Mutations in a minibinder against bacterial sulfofructose kinase

Target sequence, bacterial sulfofructose kinase (possibly a single domain): MNRRRNEPKHEASAANPQLVVGIGTSSVDHLCLVTRHPRLDSKQQLLHYEVQPGGQVPTALVALQRWGLRTAYVGVFADDPGGHLARGSLAREGVDLTAAELRPNTTQPVSVILIDHVTGERSVLYQPGSRLSLNGLNAAALECLRHASAVLLDAVDLPLAVAAAREGKTSGALIVLDVDRPAPGIEELLALSDIVITSPEFPMRLAATENLARALRFTASLGPWFTAATLGPGGALAYVRGQEHFVRGYPVHAVDSTGAGDVFHAGCIYGVLLGWPPEQTLRFAAAASALKCRAIGGRPGIPTASEALELSQDRRG

Starting binder sequence, 63 residues: VTIEEQFIDFVKEAIEYFKKFLDELKNPPGDETFTDVIEKNHKTAYQYVKGILFFMKLLLTLD

Here is the predicted structure of the unmutated complex.
């Protein structure tokens, strides 16, 4: 059965790959490897400490860039050491920064990430940046959005996200959300969206139910034809074009789960843009997400597309 | 393939993994010690255990 209106409309070649435009928070991650999660009134020495560029949307864009798609970032970097680290990291990956701004008198967002040495699981303490809001979409941003095959949004600035979604949808782009919690007014953005991938809490809060499958279907009734919830080592549950799909987790030697969700988003975007069936897309995304966890930080462990495909095709039966 | 079939297959995979892990503990490869075998396996073993638990939790909430 052919669902032509849900298929990507942009064609790509080796000389002009499909474009993914991302709008979302760029952060500096302080990665702190701990022997145990801190107790109140305690002190412990870190096993390892390092600083890396981060952010949900930027991390997904880096994965997509490495897998051979074109990427562009729309946003603001602070004119401070953190902002220069963040901006430089995207430039080095080949992310198009034409629609990005370096702004004086600002501070870059920071995440302090406590990584459990035994499990590779983490807690995130974050500080939002200051004076980093965009004041609408300028000409460069609109130009990127008009050529996009997909637009990835974290919706921290909801009015901006809605504007970007409208512009991308007019051009036939897939609108992809990476959101943490329902916020007032999110329904307008959902109505514009194609792909919504979250932790289970988002759809369950939105639908006021603890039944995850029902929550995903409810979220889909608001607009998206692809809704999914990531379950960490348990994999992901998705509702795609009216059909429920489950993908198992891929056990690996996981040292840090930071960025696993971001890479899962990238994997889903990649598979959908390549026209893969939902099962293949979800297995690729889950495999890539798992493989990324083998290294500290969101970006160093991102696998090649071939490596993720290979793991995703390793059948169990 | 149903989610129930996928769960059964995941549990079978975990059993095969833990059988190999047990064999390595009993007969460490090369010059590895008992502790070396634990160090290289414990994170993967954790992922299988957590995966099964999350998978069971999901199955219990799908009704």
């Amino acid at each position: 059965m052919n669902r032509r209106r849900n298929e990507p409309k942009h064609e790509a070649s080796a000389a002009n790959p499909q474009l993914v435009v991302g709008i979302g928070t760029s952060s500096v991650d302080h990665l702190c490897l701990v022997t145990r999660h801190p107790r109140l009134d305690s002190k412990q020495q870190l096993l390892h400490y390092e600083v890396q560029p981060g952010g949900q949307v930027p991390t997904a864009l880096v994965a997509l860039q490495r897998w051979g798609l074109r990427t562009a970032y729309v946003g603001v970097f602070a004119d401070d050491p953190g902002g220069h680290l963040a901006r430089g990291s995207l430039a080095r990956e080949g992310v198009d920064l034409t629609a990005a701004e370096l702004r004086p008198n600002t501070t870059q967002p920071v995440s302090v990430i406590l990584i459990d040495h035994v499990t590779g699981e983490r807690s995130v303490l974050y500080q939002p940046g200051s004076r980093l809001s965009l004041n609408g979409l300028n000409a460069a941003a609109l130009e990127c959005l008009r050529h996009a095959s997909a637009v990835l949004l974290d919706a921290v600035d909801l009015p901006l996200a809605v504007a970007a979604a409208r512009e991308g949808k007019t051009s036939g782009a897939l609108i992809v959300l990476d959101v943490d919690r329902p916020a007032p007014g999110i329904e307008e953005l959902l109505a514009l969206s194609d792909i919504v991938i979250t932790s289970p809490e988002f759809p369950m809060r939105l639908a006021a139910t603890e039944n995850l499958a029902r929550a995903l279907r409810f979220t889909a009734s608001l607009g998206p034809w692809f809704t999914a919830a990531t379950l960490g080592p348990g994999g992901a549950l998705a509702y795609v074009r009216g059909q429920e799909h489950f993908v198992r987790g891929y056990p690996v030697h996981a040292v840090d789960s930071t960025g696993a969700g971001d890479v899962f988003h990238a994997g889903c975007i990649y598979g959908v843009l390549l026209g893969w069936p939902p099962e293949q897309t979800l297995r690729f995304a889950a495999a890539a997400s798992a493989l990324k966890c083998r290294a500290i930080g969101g970006r160093p462990g991102i696998p090649t597309a071939s490596e993720a495909l290979e793991l995703s095709q390793d059948r169990r039966g | 393939v149903t989610i129930e079939e996928q769960f059964i297959d995941f549990v079978k995979e975990a059993i095969e993994y833990f059988k190999k892990f047990l064999d390595e503990l009993k007969n460490p490869p090369g010059d590895e010690t008992f502790t070396d075998v634990i160090e290289k396996n414990h994170k993967t073993a954790y992922q299988y255990v957590k995966g099964i638990l999350f998978f069971m939790k999901l199955l219990l909430t799908l009704d």

The site combined target strand residues, including E121, G234 and F246, with loops carrying H117, T119, P233 and the stretch from R248 to V255. Helix 1 of the binder lay against the target's F246, R248 and P251, while helix 2 ran from the target's H117 and H253 past P233 to F246. All structures and binding effects described here were computed, and none was measured. Each round was made on the current lead, initially the starting design, and compared with it.

Round 1 changed E to K at position 13, in helix 1, and was predicted to weaken binding. The glutamate had formed a salt bridge with the target's R248 and rested against its R316. With lysine, the binder could not be placed reliably, probably because a positive charge now faced two arginines.

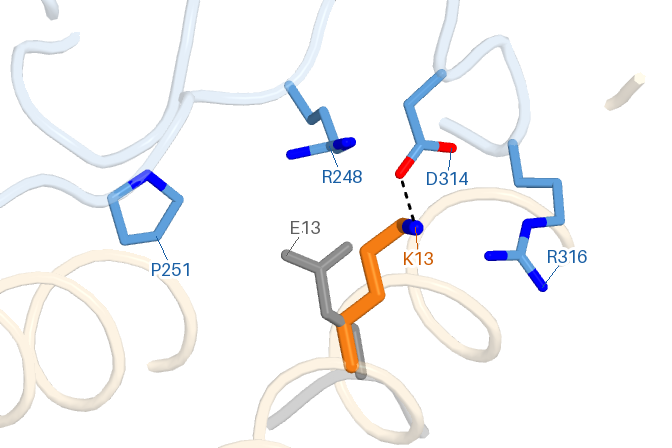
E to K at position 13, with the old side chain in gray, the new one in orange and target residues R248, P251, D314 and R316 in blue. Here and below, any dashes link polar atoms that lie close in one sampled model; the text counts only contacts that most of the models share.

In round 2, D to E at position 9 was predicted to be neutral. This helix 1 aspartate had no stable contact with the target, and the longer glutamate only grazed the target's G317. The extra reach apparently found little to hold, and D9 stayed.

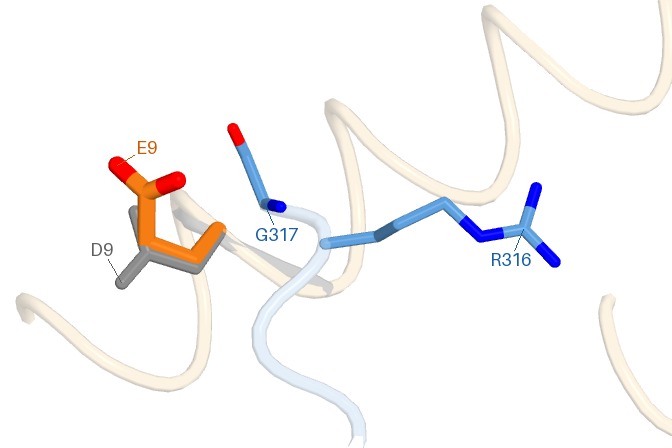
D to E at position 9, near target residues R316 and G317.

Round 3, F to N at position 10, was predicted to be deleterious. The aromatic ring had extended from helix 1 onto the target's R248 and P251, and the asparagine variant had no dependable bound model. A small polar amide was probably a poor substitute for a broad face covering proline and the aliphatic part of arginine.

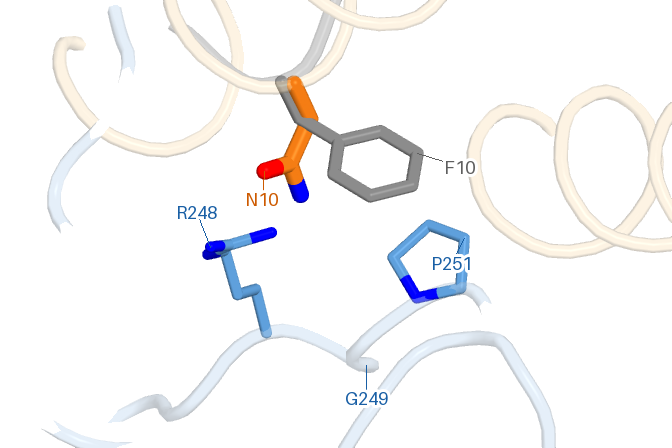
F to N at position 10, with target residues R248, G249 and P251.

Round 4 tried Q to V at position 6, a mutation predicted to be harmful. The helix 1 glutamine had leaned on the target's F246 and hydrogen bonded to its backbone. Valine left the binding mode uncertain. Its short, branched side chain cannot make that bond and is less suited to a helix, and either could have mattered.

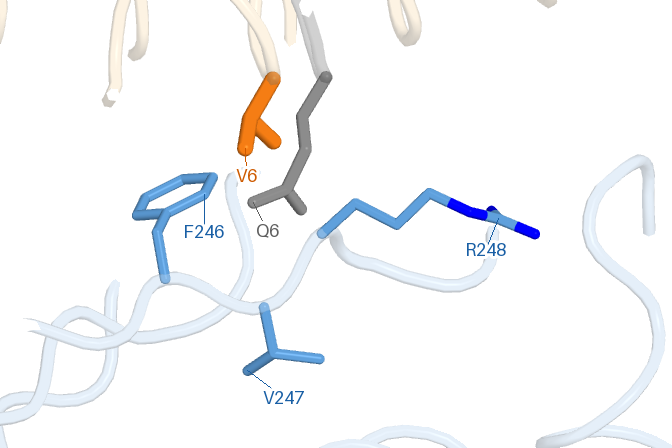
Q to V at position 6, beside target residues F246, V247 and R248.

For round 5, G to M at position 51 was predicted to leave binding about the same. The glycine in helix 2 had only brushed the target's P233 and G234, whereas methionine reached P233, G249 and P251. The binder's Q47 gained a hydrogen bond to the backbone of target V252 but lost its packing against P233. Binder Y46 also stopped packing against target E121, and binder T61 lost its backbone hydrogen bond to target N211. Gains and losses may have cancelled, and the methionine was not kept.

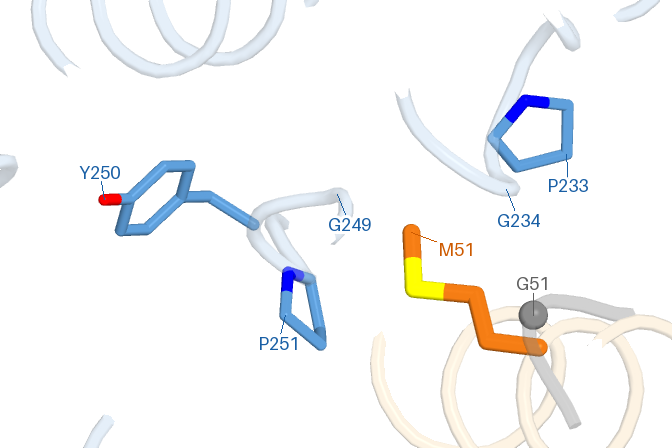
G to M at position 51, among target residues P233, G234, G249 and P251.

Round 6 combined Q to I at position 6 with Q to V at position 47, and the pair was predicted to weaken binding. Q6 had bonded to the backbone of target F246, while Q47 in helix 2 had nestled among the target's P233, P251 and A254. No convincing complex emerged. Both mutations replaced a long polar side chain with a branched hydrocarbon, but their effects could not be separated.

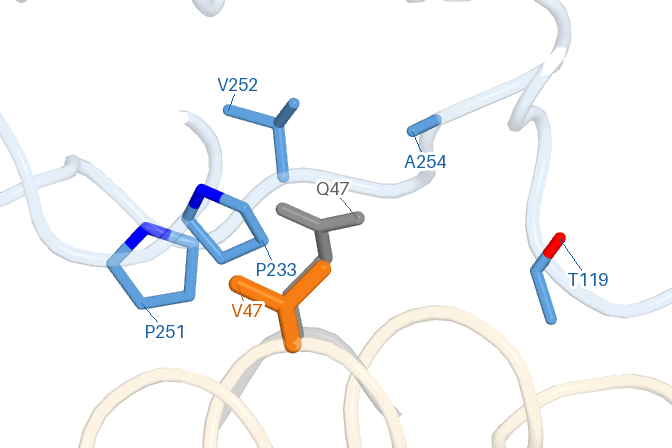
Q to V at position 47, with target residues T119, P233, P251 and A254.

In round 7, Y to V at position 48 and K to E at position 50 were together predicted to be deleterious. In helix 2, Y48 had covered the target's P251, and K50 had lain against target P233 while forming a salt bridge with E121. The variant's placement was unresolved. Losing the ring, setting one acid against another, or both could explain this.

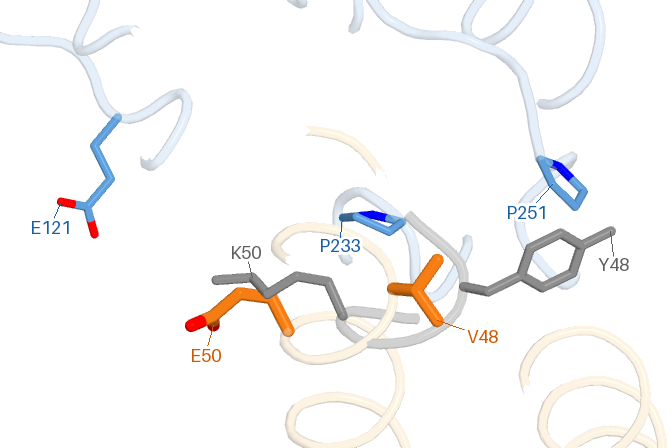
Y to V at position 48 and K to E at position 50, with target residues E121, P233 and P251.

Round 8 paired F to Y at position 55 with L to S at position 58 and was predicted to be harmful. Both original helix 2 residues had pressed against the target's F246, and the double mutant found no well-defined position. Bringing hydroxyl groups to a hydrophobic patch was a plausible cause, though neither mutation was tested alone.

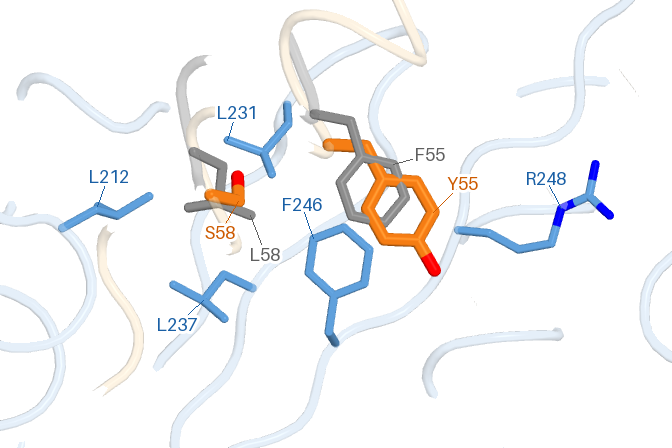
F to Y at position 55 and L to S at position 58, near target residues L212, L231, L237 and F246.

Round 9 changed E to D at position 13, which was predicted to be harmless. Aspartate preserved the salt bridge to the target's R248 and the contact with R316. Elsewhere, binder K43 and K50 added packing against target A254 and E121, respectively, without evident benefit. Alongside round 1, this suggested that charge mattered more than length here. The current lead kept E13.

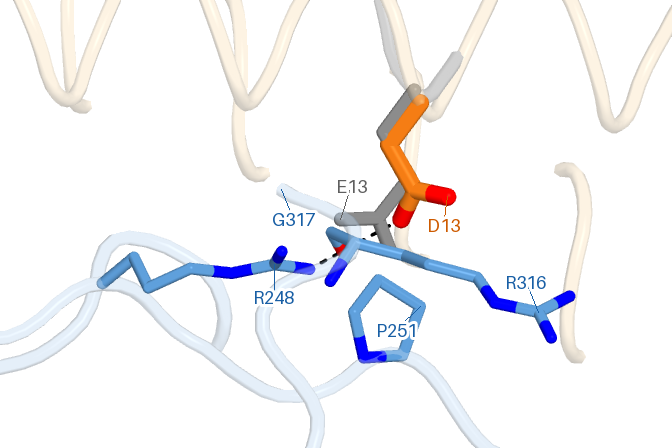
E to D at position 13, with target residues R248, P251, R316 and G317.

In round 10, Q to W at position 6 was predicted to weaken binding. Glutamine's hydrogen bond and packing at target F246 gave way to a complex that could not be modelled with confidence. Since a large ring fared poorly just as valine had, the position seemed to prefer a slim, flexible, polar side chain.

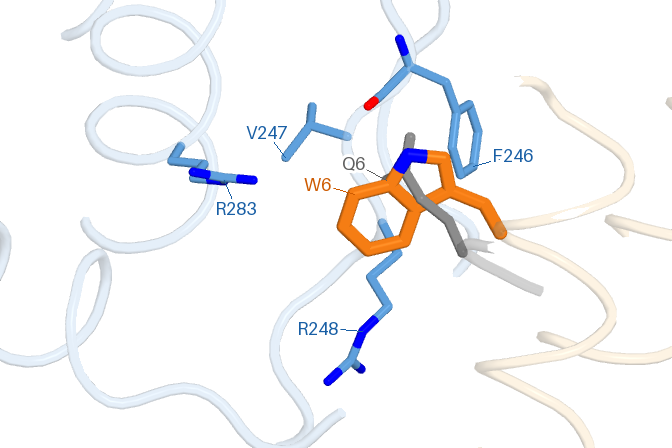
Q to W at position 6, with target residues F246, V247, R248 and R283.

Round 11, K to E at position 43, was predicted to be deleterious. From helix 2, the lysine had stretched along the target's H253 and V255 and hydrogen bonded to the backbone of H117. Glutamate yielded no trustworthy arrangement, perhaps because it offered less hydrocarbon for packing and brought a carboxylate close to backbone carbonyls.

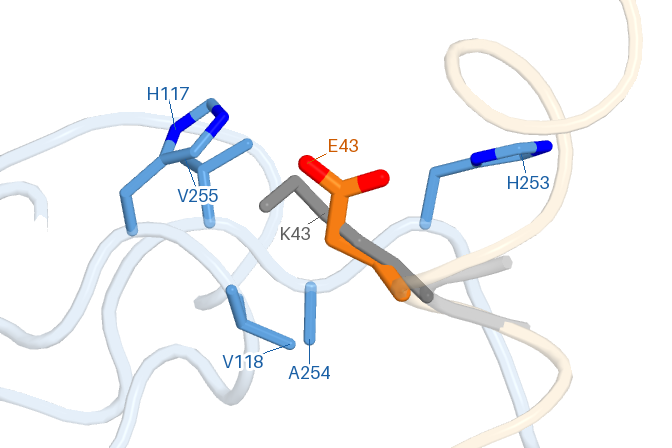
K to E at position 43, near target residues H117, H253, A254 and V255.

Round 12 combined K to L at position 43 with G to S at position 51, and the pair was predicted to strengthen binding. Leucine gave up the bond to target H117 but kept contact with H253 and V255 and added T119 and A254. Serine hydrogen bonded to the backbone of target P233, which glycine had hardly reached. The binder's E39 also gained a hydrogen bond to target H117, and the binder's H42 gained one to that residue's backbone. Broader nonpolar packing, the new polar contacts, or both may have helped, so neither mutation could take the credit alone. This variant became the current lead.

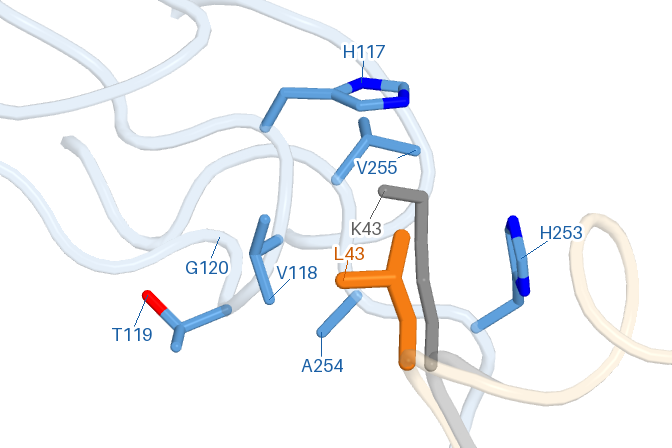
K to L at position 43, among target residues H117, T119, H253, A254 and V255.

In round 13, Q to E at position 6 was predicted to be neutral. In the current lead, Q6 only skimmed the target's F246, and glutamate made similarly faint contact with F246 and R248, without a salt bridge. Its resemblance to glutamine in shape and polarity probably made it tolerable. Q6 was retained.

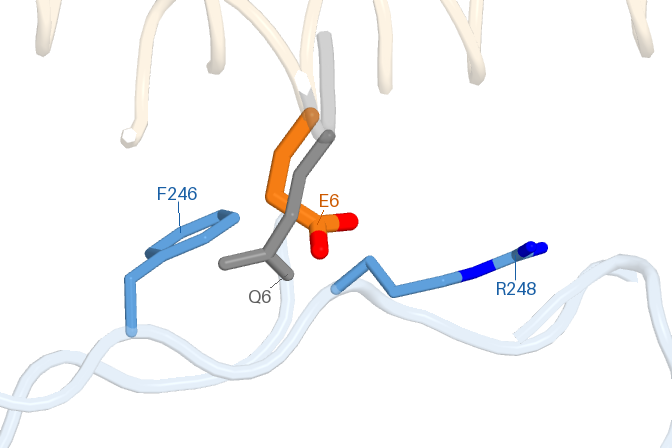
Q to E at position 6, beside target residues F246 and R248.

Round 14 changed F to I at position 54 and was predicted to be beneficial. The helix 2 phenylalanine had spread over the target's L231, P233 and G234. Isoleucine sat against G234 alone, while binder S51 gained packing against target P233. A smaller side chain may have let the helix settle more snugly, although the contacts did not fully explain the gain. I54 was carried forward.

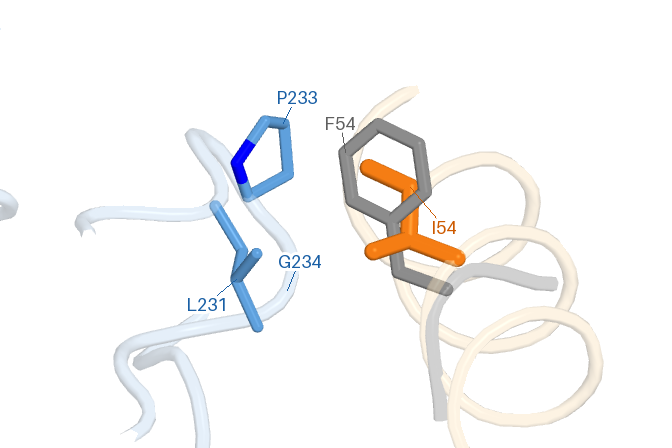
F to I at position 54, with target residues L231, P233 and G234.

Round 15, F to M at position 55, was predicted to be helpful. Both side chains reached from helix 2 to the target's F246, and the added contact lay elsewhere, a hydrogen bond from binder Q6 to the backbone of target R248. Flexible methionine may have maintained the hydrophobic contact while allowing helix 1 to adjust. M55 joined the current lead.

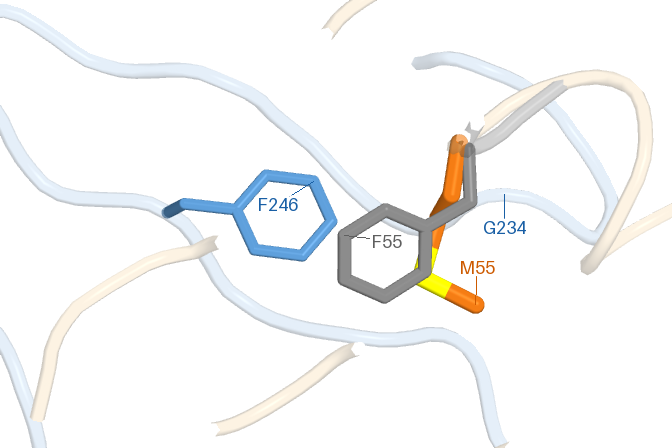
F to M at position 55, with target residues G234 and F246.

The best design overall came from round 15 and carried L43, S51, I54 and M55. It was predicted to bind far more strongly than the start, and its interface was modelled with confidence.

Final binder sequence: VTIEEQFIDFVKEAIEYFKKFLDELKNPPGDETFTDVIEKNHLTAYQYVKSILIMMKLLLTLD

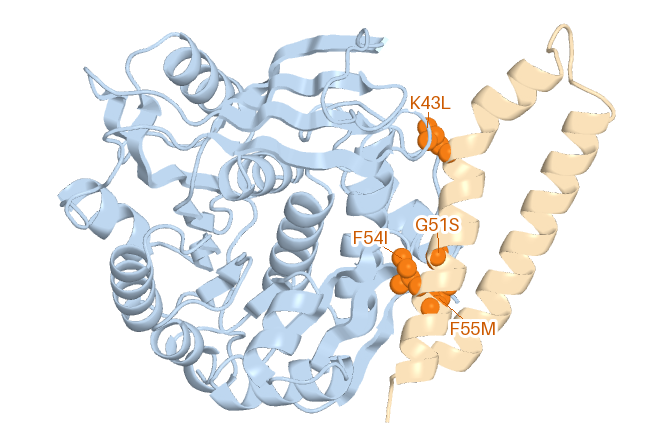
The whole final complex, with the target in pale blue, the binder in pale orange and the side chains that differ from the start as orange spheres.

On binder helix 1, the predictions favored glutamine or glutamate at position 6 beside target F246, an aromatic ring at 10 over target R248 and P251, and an acid of either length at 13 to pair with R248. On helix 2, they favored leucine at 43 against the target's H253 loop together with serine at 51 for the backbone of target P233. They also preferred isoleucine at 54 and methionine at 55 to phenylalanine, against target G234 and F246, respectively.

Binder Q47, Y48, K50 and L58 appeared worth preserving, though each was changed only as part of a pair. Untested polar contacts also supported the final model, including binder T44 with the backbone of target V252 and H253, binder Y46 with target E121, and binder D63 with target N211, R214 and R217. The predictions disfavored hydrophobic replacements at position 6, a small polar residue at 10, a positive charge at 13 and an acid at 43. With less certainty, they also argued against an acid facing target E121 and added polarity at 55 and 58, beside the ring of target F246.